# Substitutions in a minibinder against a DUF2691 family protein

The target is a DUF2691 family protein from Priestia.

Target sequence: MGLDEREGLRMRRGITFEIPNAYGNYLLDILEPLSALELFWSIEEQEIYTVQGDSLSDTLLFPNNTTIENKPFWKALEENEYYIIFSDLKAYSTSSIGMVNTYSDFLQSNCQMVLLIADCTIVTIYCKNPHLLEALYNQVVAKAFNNIEFITNENDTRAHLSN

Starting binder sequence: MISEEFESSIAKNTIELLEEKGQEELWEKLMEKLKGAEDEDEEEAIVFAFAIENWEELKKLAEQ

Every structure and effect described here is a computed prediction, and none rests on a binding measurement.

## Step 1: W to K at position 55

The starting design is the first reference. Its W55, in helix 3, rests against target E32 and P33. Replacing it with K is predicted to destabilize the complex strongly, and no reliable binding mode emerges. The likely cause is loss of the broad ring surface, which a slender lysine cannot replace even though its charge complements E32.

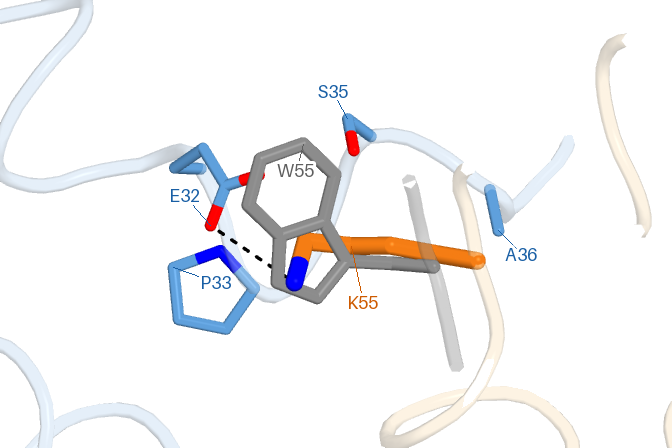
W to K at binder position 55 near target E32 and P33, with the old side chain gray, the new one orange and target residues blue. These views use one predicted model apiece and draw its polar contacts as dashes; a bond that most other predictions lack is treated as absent in the text.

## Step 2: F to T at position 6, F to Q at 48, K to Y at 59

Binder F6, in helix 1, contacts target L39, S93, Q112 and L132. In helix 3, F48 lies against target N129, H131 and L132, and K59 forms a salt bridge with target E78. Together the substitutions are predicted to destabilize the complex severely, leaving the binder's placement uncertain. Aromatic packing and a charge pair disappear at once, so the damage cannot be assigned to one position.

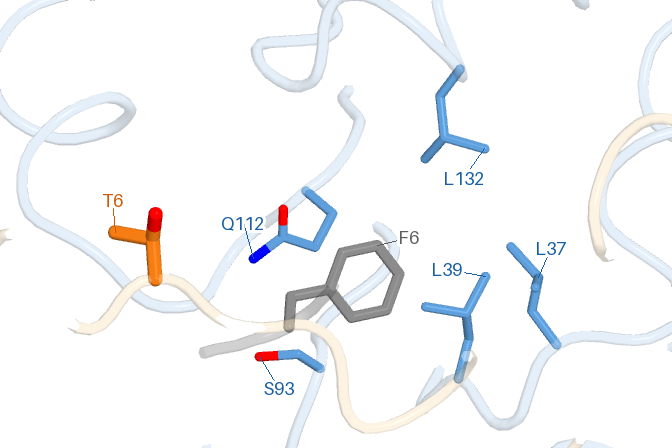
F to T at position 6, overlaid on the reference pose near target L39, S93, Q112 and L132.

## Step 3: F to Y at position 6, W to K at 55, A to R at 62

Binder F6 sits against the target patch around L39, W55 covers target E32 and P33, and A62 has no lasting contact. A large destabilization is predicted, again without a dependable pose. K55 alone has this effect in step 1, so little can be learned about Y6 or R62.

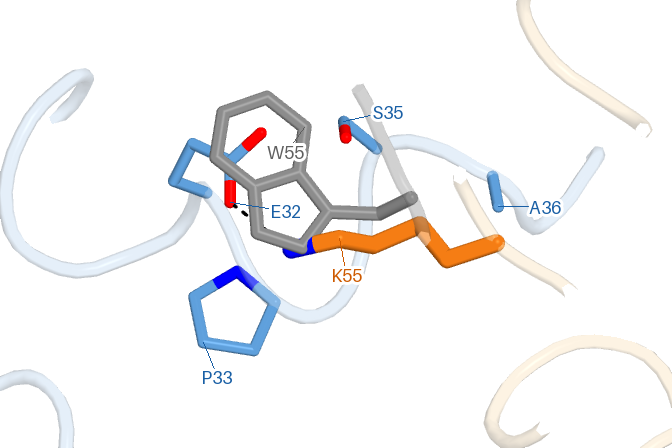
W to K at position 55 beside target E32, P33, S35 and A36.

## Step 4: I to Y at position 2, E to V at 7, I to V at 52

Binder I2 has no steady partner, E7 hydrogen-bonds to target N129, and I52 packs against target H131 and L132. This set is predicted to destabilize the complex greatly, and the binder finds no convincing position. Valine cannot make the side-chain hydrogen bond at 7 and offers less nonpolar surface at 52. Either may matter, as may Y2.

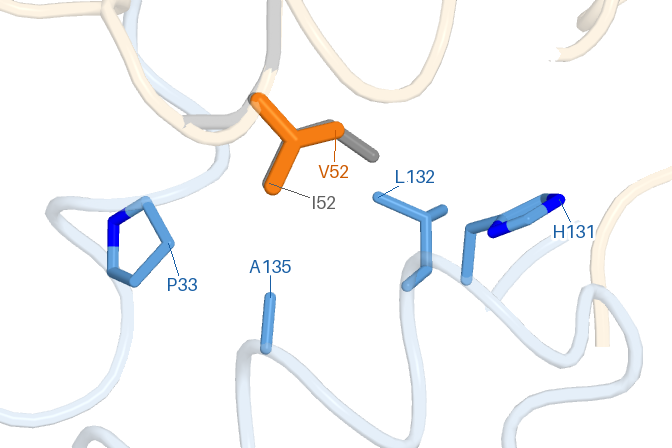
I to V at position 52, overlaid on the reference pose near target H131 and L132.

## Step 5: I to L at position 52

Binder I52, which touches target H131 and L132, now changes alone. The substitution is predicted to stabilize the complex, and the variant becomes the reference. L52 keeps those partners and adds target L37 and A135, while binder A49 gains contact with target H131. Leucine is the same size as isoleucine but branches farther from the backbone, which probably suits this largely nonpolar patch better.

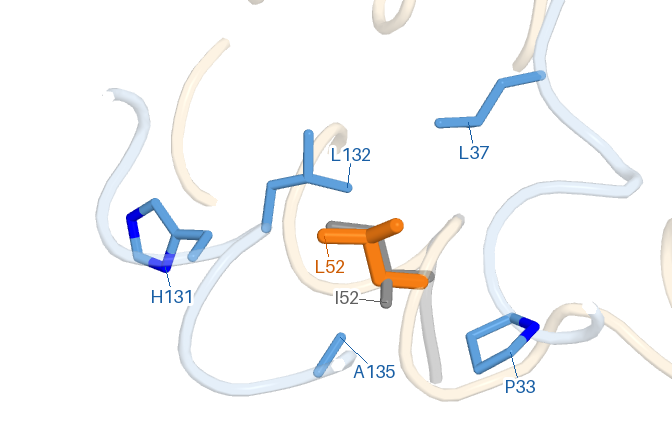
I to L at position 52 among target L37, H131, L132 and A135.

## Step 6: I to Q at position 2, S to Y at 3, K to N at 59

In the new reference, binder I2 leans on target S109 and N110, S3 hydrogen-bonds to target N129, and K59 pairs with target E78. The combination is predicted to be strongly destabilizing, with no trustworthy pose. Tyrosine may be too bulky for the serine's site, and asparagine cannot keep the salt bridge, but these effects are not separated.

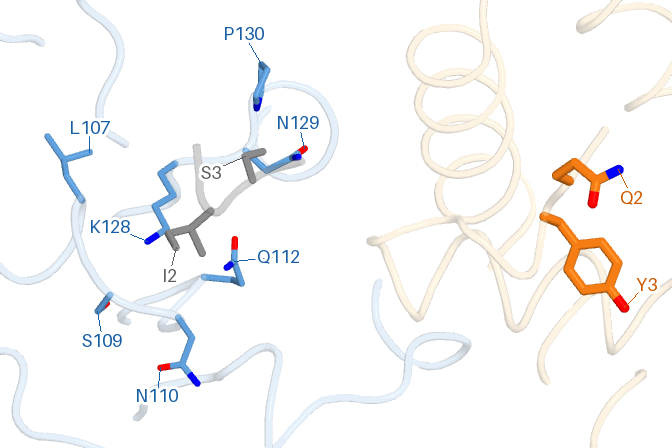
I to Q at position 2 and S to Y at 3, overlaid on the reference pose near target S109, N110 and N129.

## Step 7: K to R at position 59

Binder K59 forms a salt bridge with target E78. With arginine, predicted stability is essentially unchanged, and the reference stays. R59 makes the same bridge, suggesting that either long, positive side chain serves.

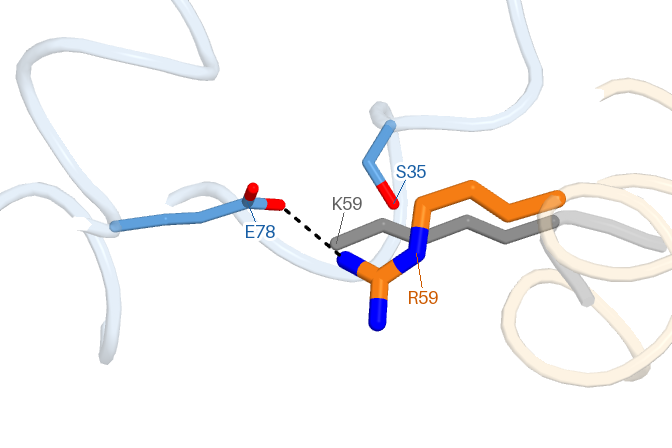
K to R at position 59 near target S35 and E78.

## Step 8: I to V at position 10, A to I at 49, W to R at 55

Binder I10 touches target L37, A49 touches target H131, and W55 lies over target E32 and P33. These substitutions are predicted to stabilize the complex, and all three enter the reference.

V10 and I49 keep the old partners, while binder L52 loses target A135. R55 preserves the packing and adds a salt bridge to target E32. Given the result with lysine, charge alone seems insufficient here, and arginine's flat guanidinium group may replace some of the ring surface. Still, V10 or I49 could account for the gain.

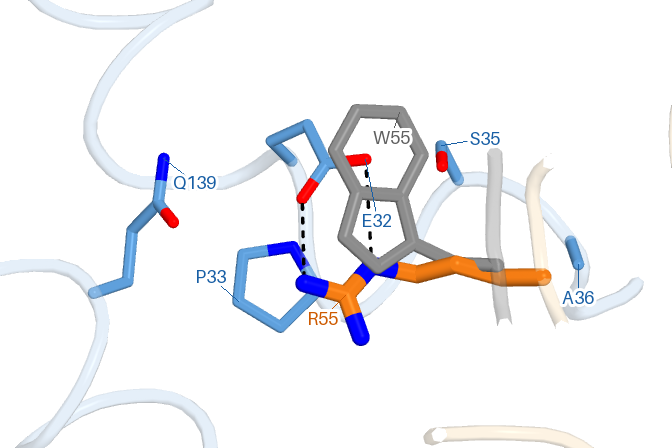
W to R at position 55 beside target E32 and P33.

## Step 9: N to E at position 13, E to K at 56, E to K at 57

None of binder N13, E56 and E57 contacts the target consistently. Changing them leaves predicted stability about level, and the reference is retained. E13 only grazes target E38, K56 brushes target E32, and K57 stays clear, so these charges are probably too peripheral to matter much.

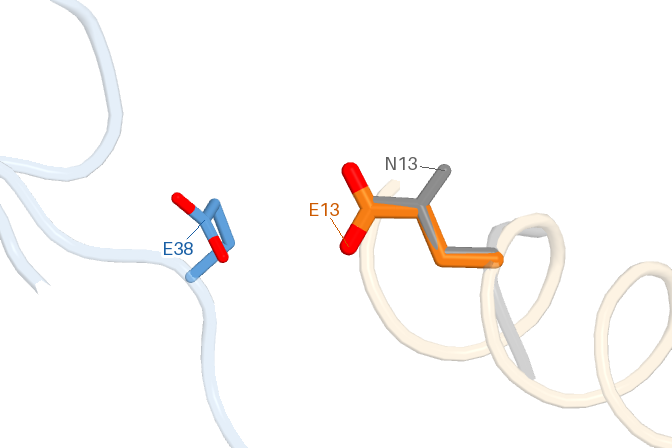
N to E at position 13 near target E38.

## Step 10: I to N at position 2, N to E at 13, E to K at 56

Binder I2 rests on target S109 and N110, while N13 and E56 lack steady partners. The resulting design is predicted to stabilize the complex and becomes the reference.

N2 has no lasting contact, but binder M1 now packs against target S93 and uses its backbone to hydrogen-bond with target N110 and the backbone of S109. E13 and K56 remain marginal. Both appear in step 9 without benefit, which points to N2, although it is not tested alone. Removing the isoleucine may let the chain's first residue settle against the target loop.

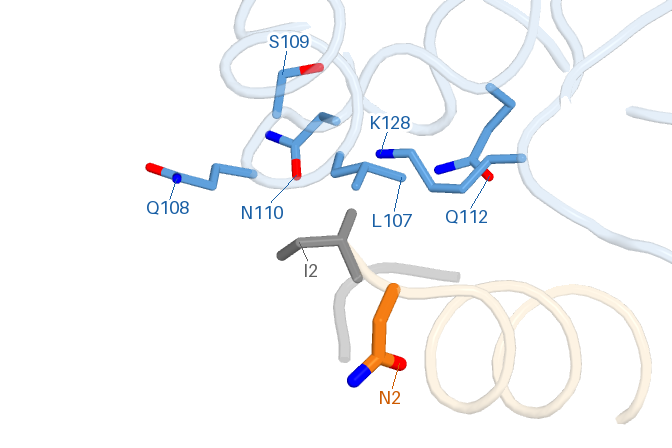
I to N at position 2 near target S109, N110 and Q112.

## Step 11: K to R at position 59

Binder K59 now touches target S35 as well as pairing with E78. Arginine is predicted to be neutral and is not adopted. It keeps both interactions and reaches target W74, but the added contact apparently contributes little.

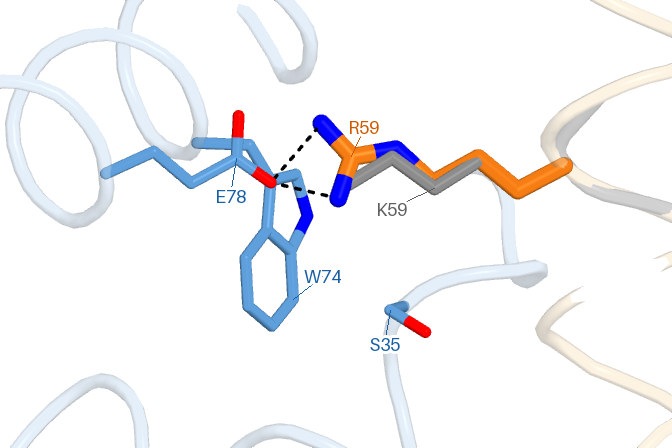
K to R at position 59 with target S35, W74 and E78.

## Step 12: K to N at position 21, Q to N at 23, I to E at 49

Binder K21 and Q23 have no regular target contact, and I49 packs against target H131. The substitutions are predicted to destabilize the complex and are dropped. Both asparagines stay off the target, while E49 still touches H131 and adds a hydrogen bond to it. That bond may not repay the cost of partly burying a charge, though the asparagines could also affect the binder's fold.

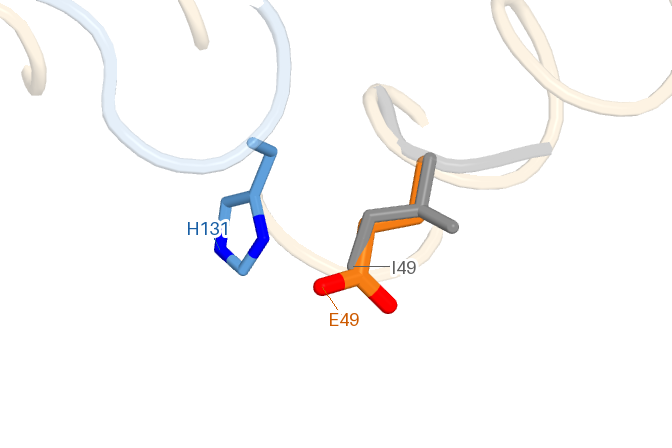
I to E at position 49 beside target H131.

## Step 13: L to I at position 18, E to Y at 44, K to R at 59

Binder L18 and E44 make no steady contact, and K59 meets target S35 and E78. Predicted stability hardly moves, so the reference stands. I18 and Y44 do not engage the target, R59 again reaches target W74, and binder F48 regains contact with target L132. As in step 11, more contact does not bring a better prediction.

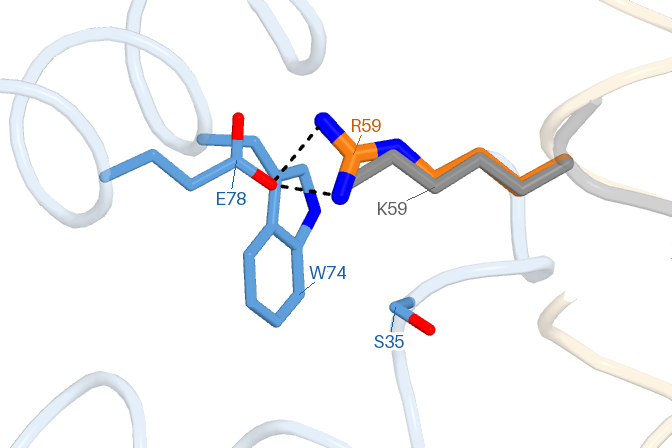
K to R at position 59 near target S35, W74 and E78.

## Step 14: I to V at position 15

Binder I15, in helix 1, has no persistent target partner. Valine is predicted to make no appreciable difference and is not kept. It also stays away from the target, and the helix seems to tolerate the smaller side chain.

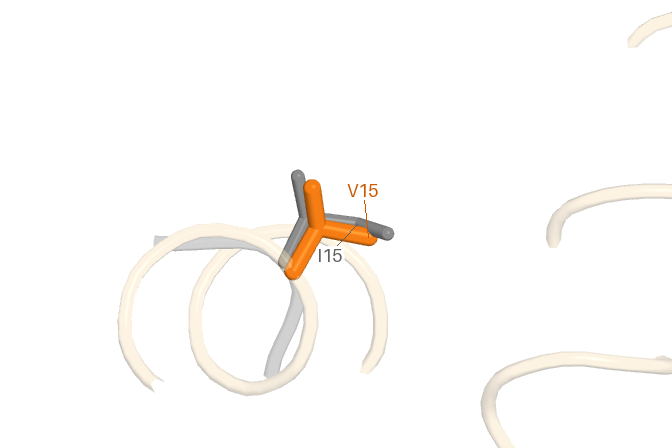
I to V at position 15, with no target residue close enough to draw.

## Step 15: F to K at position 6, A to L at 51, R to Y at 55

Binder F6 contacts target L39, S93 and Q112, A51 skims target A36, and R55 packs on target E32 and P33 while bridging to E32. The prediction is a sharp destabilization of the complex. The binder adopts a different pose, with K6 and L51 making no stable contact and Y55 lying against target I85 and C120. Losing both the F6 packing and the R55 salt bridge plausibly undoes the original arrangement.

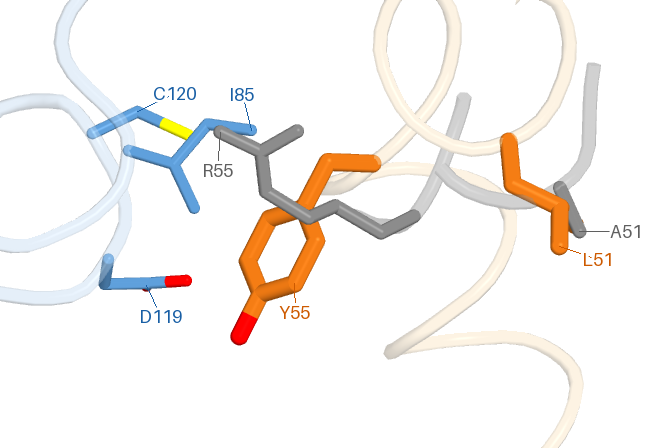
R to Y at position 55 and A to L at 51, with the old binder overlaid on the new pose near target I85, D119 and C120.

## Step 16: S to L at position 3, F to T at 6, L to R at 58

Binder S3 touches target N129 and hydrogen-bonds to the backbone of K128. F6 occupies its patch by target L39, and L58 just reaches target A36. Replacing them is predicted to destabilize the complex heavily, and no credible pose remains. Leucine lacks the serine hydroxyl and threonine covers far less surface than phenylalanine, so helix 1 probably loses its hold, though R58 may contribute.

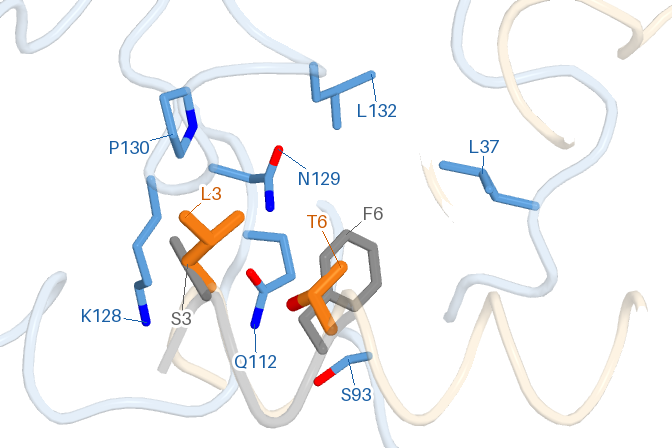
F to T at position 6 and S to L at 3, overlaid on the reference pose near target S93, Q112, K128 and N129.

## Step 17: N to K at position 2, E to D at 13, R to L at 55

Binder N2 has no steady partner, E13 grazes target E38, and R55 engages target E32 and P33. These substitutions are predicted to destabilize the complex strongly and are not carried forward.

L55 packs on target P33 and A36 but gives up E32, K2 touches target S109, and D13 makes no lasting contact. Binder M1 loses target S93, and binder S3 trades its K128 bond and N129 packing for a hydrogen bond to target N129. The lost salt bridge and the disturbed N-terminus are both plausible causes.

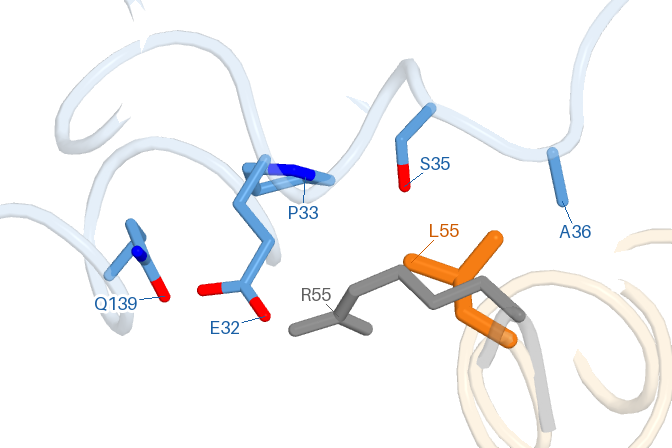
R to L at position 55 near target E32, P33 and A36.

## The final design

The best design is the reference from step 10. It carries I to N at position 2, I to V at 10, N to E at 13, A to I at 49, I to L at 52, W to R at 55 and E to K at 56. Its complex is predicted to be far more stable than the starting one, with a confidently modelled interface.

Final binder sequence: MNSEEFESSVAKETIELLEEKGQEELWEKLMEKLKGAEDEDEEEAIVFIFALENRKELKKLAEQ

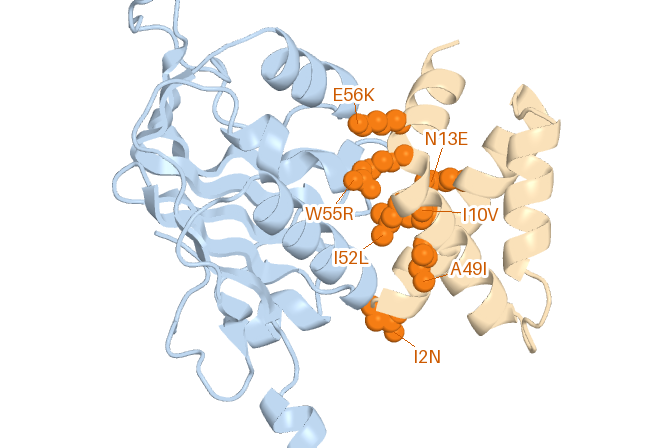
The final complex, with the target pale blue, the binder pale orange and side chains that differ from the start as orange spheres.

## What this target wants from a binder

The predictions favor nonpolar packing around target L37, H131 and L132, supplied by binder V10, F48, I49 and L52. Leucine at 52 is the only gain shown by a lone substitution. Phenylalanine is favored at binder position 6, against target L39, S93 and Q112, although every replacement comes with other changes.

Near the binder's N-terminus, the models favor N at 2, with M1 bonding through its backbone to the target around S109 and N110. A small polar S3 and E7 supply hydrogen bonds to the target's K128 backbone and N129, respectively. Along helix 3, they favor R55 over target E32 and P33, and either K or R at 59 opposite target E78.

The clearest thing to avoid is lysine at binder position 55. Combinations that remove F6, enlarge S3, put E at 49, put L or Y at 55, or remove the charge at 59 are also predicted to destabilize the complex. The substitutions tried at binder positions 15, 18, 44 and 57, which lack steady target contact, appear to offer little.